Designing a minibinder against a Rhodobacterales copper(I)-binding protein

The surface covered on this copper(I)-binding protein from Rhodobacterales is a set of strands and their neighbouring loops, where methionines, prolines and glycines lie among arginines and other polar side chains. The minibinder that covers it has 63 residues.

Target sequence: MKLPVAAVLAFALSAGFVQAEPVRQGDLEIDAAWARASIGSSRPGAAYFTVRNLGDEADRLTGLSSPVSAMPMLHETTLSEGISRMAHVEAAEIPAGGELTLEPGGMHVMLMELTTPLKEGATFPLTLTFEAGGEITVEVPVFGPGATGPAE

Starting binder sequence: MELFKIIVAAGRVQQFQDIVVDLPFPGTIIKIIKEKLNDRETLMRIWGIDQEMQDVLRELAAQ

Backbone model:
């Protein structure tokens, strides 16, 4: 039985946005997780997401882990007078009723000591540890090296 | 510190800047100077990036 050509074309034409559904645990919601494909064999990767706090009390992101990186850490990029510097962020607050946004050129997860290359089209788990909210694991899709967001 | 020059469409300058500043090794200092050439193009002068990064930026600009 041969598959009809039209069925193959329809499958190939479905605009598959690899967009993870938000992950809700308690008062926290993790949304829009994504990463760029890694560059070279030793350069750190970068990943991004948004955390919404739907509760009445502030929370703090204090830890990160993933099998793809031996040392994932929060960093913040600043650009001042044409000079860019990156600084480690020990922990990030999510205000009550507010959000924490990681985005290119700002705060991001630096995936140091990658144990495997991050390839466009792959997905990897990232576990976030919150002071009040506990551990939440999200699946992070990998996009091309020029991506500016999860749909690009 | 080697100077890298690239001309990008004015609407893509932020994309290129974001790639350059987020992916260096920790402790790397990046300098970026932007010069608008006309309404459609900007010259980016970038110090502190290695050949791998330069190749990625050239490939991206060709798209």
């Amino acid at each position: 039985m041969k598959l009809p050509v039209a069925a193959v074309l329809a499958f190939a034409l479905s605009a598959g946005f690899v967009q993870a559904e938000p992950v809700r645990q308690g008062d926290l919601e993790i949304d829009a997780a994504w990463a760029r494909a890694s560059i070279g064999s030793s350069r750190p990767g970068a990943a991004y997401f948004t955390v919404r706090n739907l509760g009445d009390e502030a929370d703090r992101l204090t830890g990160l882990s993933s099998p793809v990186s031996a040392m994932p850490m929060l960093h913040e990029t600043t650009l001042s007078e044409g000079i860019s510097r990156m600084a480690h962020v020990e922990a990030a607050e999510i205000p009550a009723g507010g959000e924490l946004t990681l985005e290119p050129g700002g705060m991001h997860v630096m995936l140091m000591e990658l144990t495997t290359p991050l390839k466009e089209g792959a997905t990897f788990p990232l576990t976030l540890t919150f002071e009040a909210g506990g551990e939440i694991t999200v699946e992070v899709p990998v996009f091309g090296p020029g991506a500016t967001g999860p749909a690009e | 510190m080697e100077l890298f020059k690239i001309i990008v469409a004015a609407g893509r300058v932020q994309q290129f800047q974001d790639i350059v500043v987020d992916l260096p090794f920790p402790g790397t200092i990046i300098k970026i100077i932007k010069e608008k050439l006309n309404d459609r193009e900007t010259l980016m002068r970038i110090w502190g990036i290695d050949q791998e990064m330069q190749d990625v930026l050239r490939e991206l600009a060709a798209q």

All structures and outcomes here are computed predictions, not experimental measurements. Each candidate is made from, and compared with, the best design so far, called the parent sequence. Replacements always refer to the binder.

Q: What do p.Gln15Thr and p.Asp18Trp do together in the first helix?

A: They are predicted to destabilize the complex greatly. In the parent sequence, Gln15 hydrogen-bonds to the backbone of target Gly146 and touches target Thr148, while Asp18 rests on target Pro104. The candidate has no reliable placement. Threonine may be too short or tryptophan too bulky, but their effects cannot be separated.

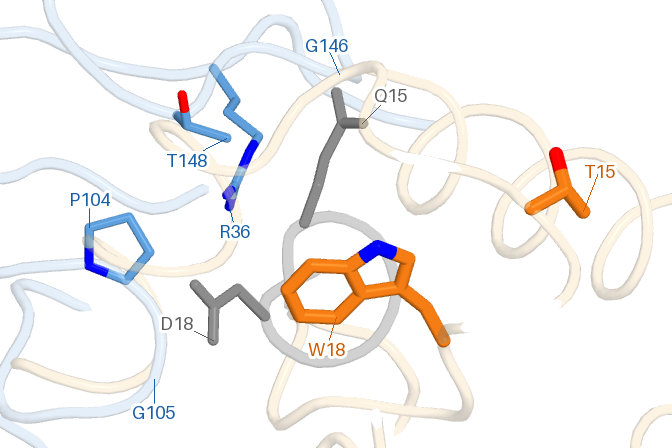
Replacements p.Gln15Thr and p.Asp18Trp are overlaid on the parent pose, with old side chains gray, new ones orange and target residues, including Pro104, Gly146 and Thr148, blue. In every panel, a dashed line is a polar contact in that particular model; the discussion ignores those that don't recur across predictions.

Q: How does p.Asp22Met in the first helix fare with p.Ile29Gln in the following loop?

A: A large destabilization is predicted. Binder Asp22 originally hydrogen-bonds to target Tyr48, Thr77 and the Gly105 backbone, and binder Ile29 lies against target Arg85. Methionine cannot reproduce those bonds, which may explain why no dependable binding arrangement emerges, although either replacement could contribute.

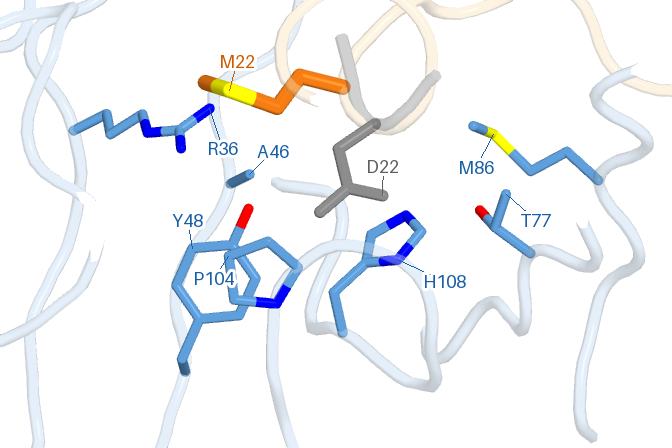
Replacement p.Asp22Met is shown near target Tyr48, Thr77 and His108.

Q: What follows from p.Leu60Pro in the second helix?

A: This candidate is predicted to destabilize the complex severely. Binder Leu60 covers target Gly146, and with proline the binder's position becomes uncertain. Proline lacks the backbone hydrogen that a helix uses for bonding, so it may distort the helix as well as remove that packing.

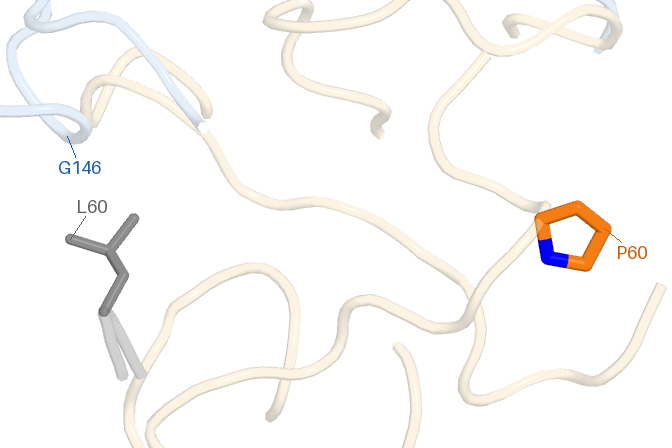
Replacement p.Leu60Pro is overlaid on the parent pose beside target Gly146.

Q: What does p.Phe25Tyr do in the loop after the first helix?

A: Predicted stability is essentially unchanged. Binder Phe25 lies against target Ser42, Arg43 and Pro44. Tyrosine stays there and adds hydrogen bonds to target Ser42 and the backbone of Ser42 and Arg43. These may only repay the cost of taking its hydroxyl out of water. The parent sequence keeps phenylalanine.

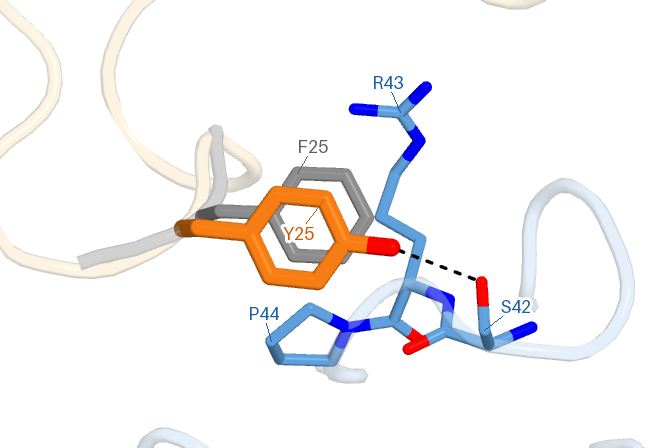
Replacement p.Phe25Tyr appears with target Ser42, Arg43 and Pro44.

Q: What happens with p.Asp22Ile alone?

A: It is predicted to destabilize the complex strongly, leaving no trustworthy pose. Isoleucine is branched and nonpolar, and its side chain cannot accept the hydrogen bonds that aspartate takes from the target. This single replacement suggests that the site needs a compact polar group.

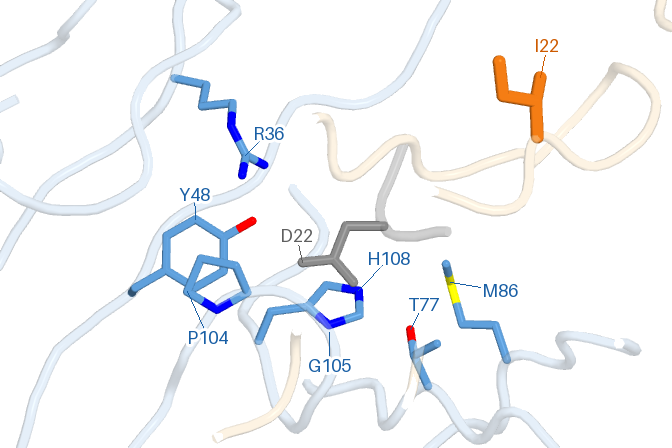
Replacement p.Asp22Ile is overlaid on the parent pose among target Tyr48, Thr77 and Gly105.

Q: How does the first helix respond to p.Asp18Asn?

A: The replacement is predicted to stabilize the complex, and it enters the parent sequence. Both side chains rest on target Pro104, so the contacts do not explain the gain. Asparagine keeps the size but drops the charge, which may suit a position one helical turn from binder Asp22.

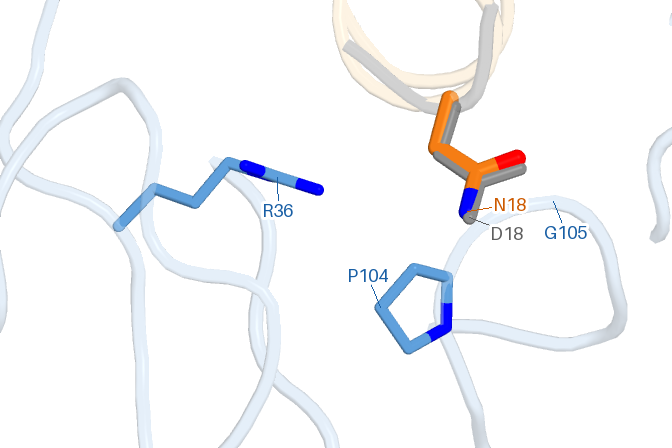
Replacement p.Asp18Asn is drawn with target Arg36, Pro104 and Gly105.

Q: What about p.Asp22Leu with the loop replacement p.Asp50Gly?

A: Together they are predicted to destabilize the complex sharply, and the binder cannot be placed with confidence. Leucine removes the hydrogen-bonding group at binder position 22, while glycine removes the carboxylate that forms a salt bridge with target Arg43. Either loss could matter.

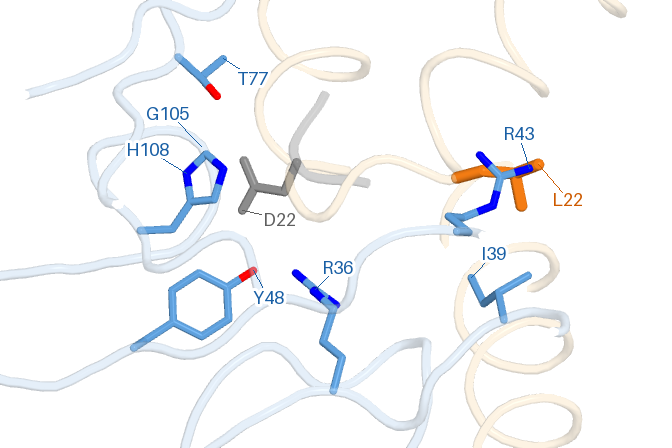
Replacement p.Asp22Leu is overlaid on the parent pose with target Arg43, Tyr48 and Thr77.

Q: What is the effect of p.Gln17Val in the first helix?

A: Valine is predicted to destabilize the complex. Binder Gln17 leans on target Leu79, which the shorter valine hardly reaches. Binder Leu23 also loses its contact with target Arg36 and its backbone hydrogen bond to target Arg43. Reach may therefore matter more here than a nonpolar match.

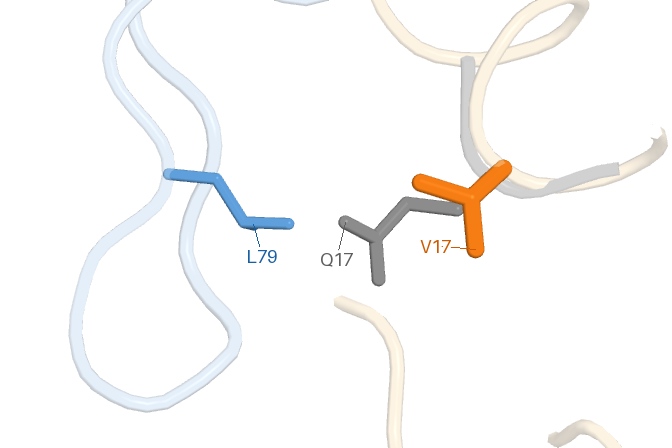
Replacement p.Gln17Val is shown beside target Leu79.

Q: What does p.Lys34Pro do in the second strand?

A: Proline here is predicted to stabilize the complex and is carried forward with Asn18. Neither lysine nor proline keeps a steady hold on the target. Elsewhere, binder Ile19 gains contact with target Pro145 and binder Leu23 with target Gly45 and Ala46, while binder Asp22 loses its bond to target Thr77. The benefit seems indirect, perhaps from a stiffer backbone.

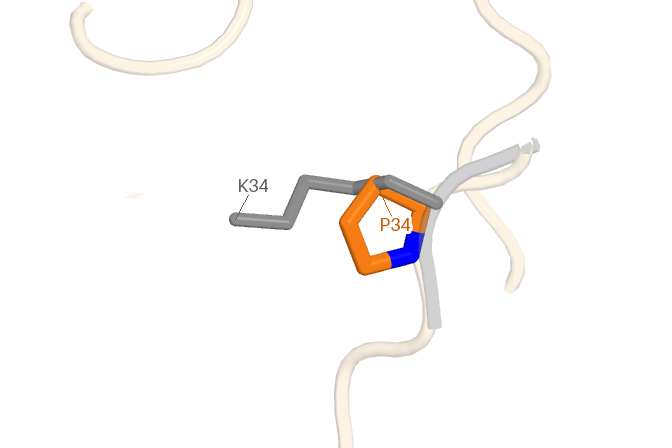
Replacement p.Lys34Pro is shown with no target residue near enough to draw.

Q: How do the adjacent replacements p.Asp22Ala and p.Leu23Phe fare?

A: The prediction is a greatly destabilized complex with no reliable arrangement. Alanine cannot keep the bonds to target Tyr48 and Gly105. Phenylalanine may crowd the space that leucine fills against target Arg36, Gly45 and Ala46, but its own effect is unknown.

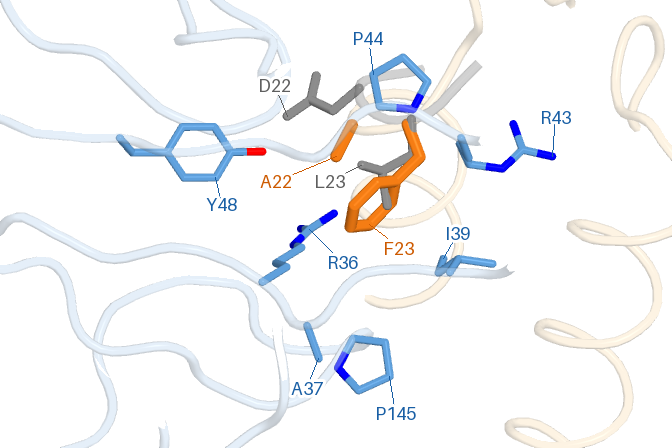
Replacements p.Asp22Ala and p.Leu23Phe appear near target Arg36, Arg43 and Tyr48.

Q: What comes of p.Val56Tyr in the second helix?

A: It is predicted to destabilize the complex heavily. Tyrosine keeps valine's contact with target Ile39 and reaches target Pro145, but binder Ile19 loses target Pro145 and Gly146, and binder Leu23 loses target Arg36. The hydroxyl-bearing ring may displace neighbouring packing.

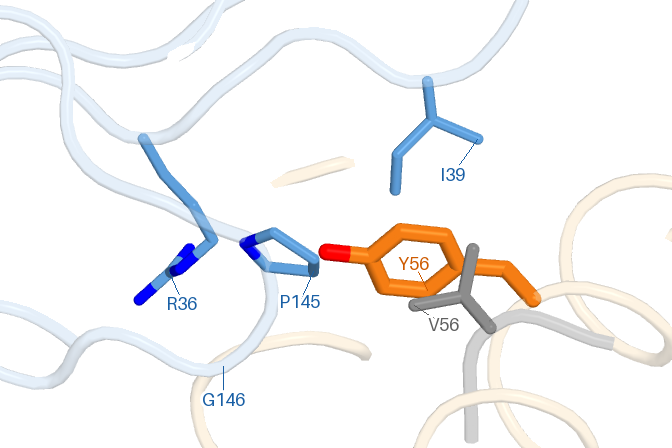
Replacement p.Val56Tyr is drawn with target Ile39, Pro145 and Gly146.

Q: And p.Met53Glu in the same helix?

A: A strong destabilization is predicted. Binder Met53 lies against target Ile39 and Arg43. Glutamate forms a salt bridge with that arginine but gives up the isoleucine, and binder Gln15 loses its bond to target Gly146. The new charge pair apparently cannot make up for the lost contacts.

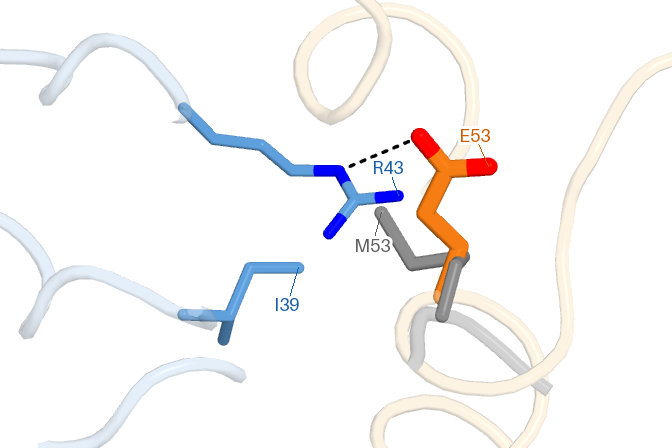
Replacement p.Met53Glu is shown with target Ile39 and Arg43.

Q: What happens when p.Asn18Asp accompanies p.Phe25Glu?

A: The pair is predicted to destabilize the complex greatly. Binder position 18 still touches target Pro104, while position 25 trades ring packing against target Ser42 and Arg43 for contact with target Pro44. Both replacements add negative charge, and this candidate cannot separate their effects.

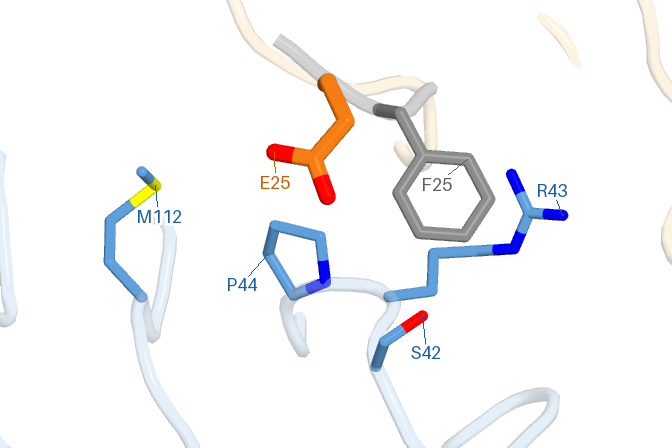
Replacement p.Phe25Glu appears with target Ser42, Arg43 and Pro44.

Q: How does p.Phe25Trp compare with the parent sequence?

A: Tryptophan is predicted to destabilize the complex severely. It covers target Ser42, Arg43 and Pro44, but binder Leu23 loses its backbone bond to target Arg43 and its contact with target Arg36. Since tyrosine is tolerated in an earlier parent sequence, the double ring may simply be too large.

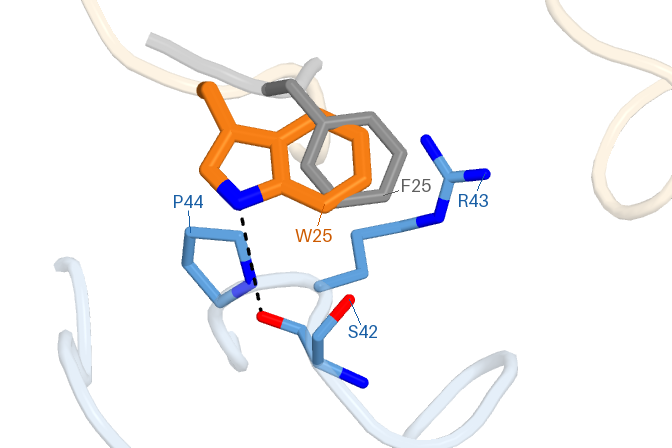
Replacement p.Phe25Trp is drawn beside target Ser42, Arg43 and Pro44.

Q: What does p.Asn18Asp do by itself?

A: This reversion is predicted to destabilize the complex strongly. Contact with target Pro104 remains and binder Asp22 regains its bond to target Thr77, yet binder Ile19, Leu23 and Pro26 each lose some packing. This supports a neutral residue at position 18 and shows that the earlier pairing cannot establish glutamate's effect at position 25.

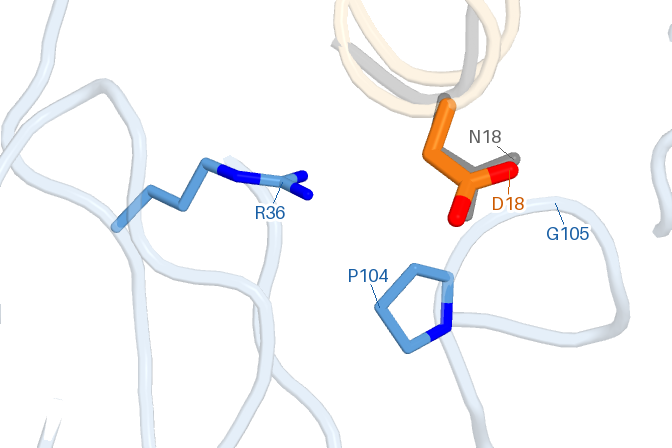
Replacement p.Asn18Asp is shown near target Arg36, Pro104 and Gly105.

Q: What follows from p.Glu52Leu in the second helix?

A: The complex is predicted to be greatly destabilized. Binder Glu52 forms a salt bridge with target Arg43, whereas leucine only grazes target Ile39 and Gly40. A useful charge pair seems to be exchanged for very little packing.

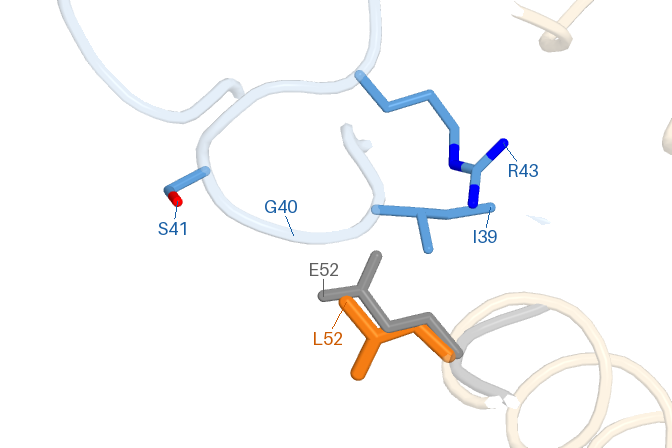
Replacement p.Glu52Leu appears with target Ile39, Gly40 and Arg43.

Q: What do the loop replacement p.Pro24Ala and the helix replacement p.Val56Phe do together?

A: They are predicted to stabilize the complex, and both are kept. Proline rests on target Met86, while alanine only brushes it and its surroundings. Phenylalanine spans target Ile39 and Pro145 as tyrosine does, but here binder Ile19 keeps target Gly146, though it still loses target Pro145. The missing hydroxyl, a more adaptable loop or both may help, and neither replacement can take sole credit.

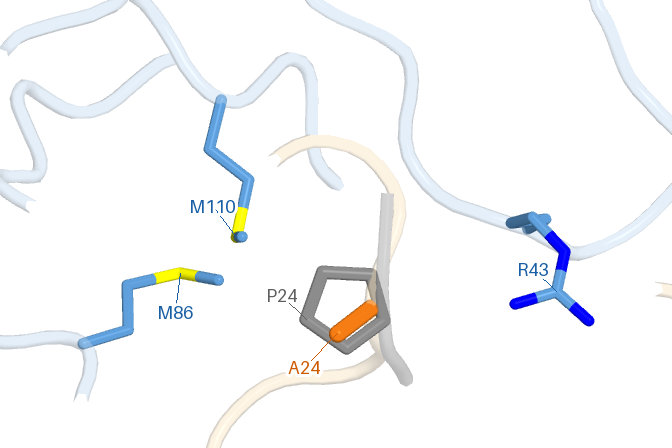
Replacement p.Pro24Ala is drawn with target Arg43, Met86 and Met110.

The best design overall carries p.Asp18Asn, p.Pro24Ala, p.Lys34Pro and p.Val56Phe, and is predicted to form a far more stable complex than the start, with a confidently modelled interface.

Final binder sequence: MELFKIIVAAGRVQQFQNIVVDLAFPGTIIKIIPEKLNDRETLMRIWGIDQEMQDFLRELAAQ

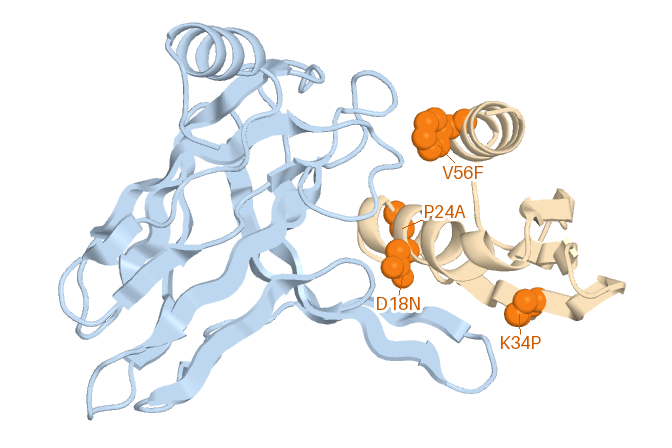
The whole final complex shows the target in pale blue, the binder in pale orange and side chains that differ from the start as orange spheres.

Against this target, the predictions favor a binder with Asp22 hydrogen-bonding to target Tyr48 and Gly105, and neutral Asn18 beside target Pro104. Around target Arg43, they favor a single aromatic ring at binder position 25, acidic Glu52 and nonpolar Met53. Binder Gln17 and Leu60 supply packing, Pro34 seems to help indirectly, and Ala24 and Phe56 are favored as a pair. The modelled interface also rests on binder Gln15, Leu23 and Asp50, never changed alone, and on backbone bonds from binder Ile30 and Ile32 to target Ser84 and Gly82.

In the binder, the predictions argue against a nonpolar residue at 22, aspartate at 18, valine at 17, tryptophan at 25, leucine at 52, glutamate at 53, tyrosine at 56 and proline at 60. They favor judging each new contact together with what it costs elsewhere in the interface.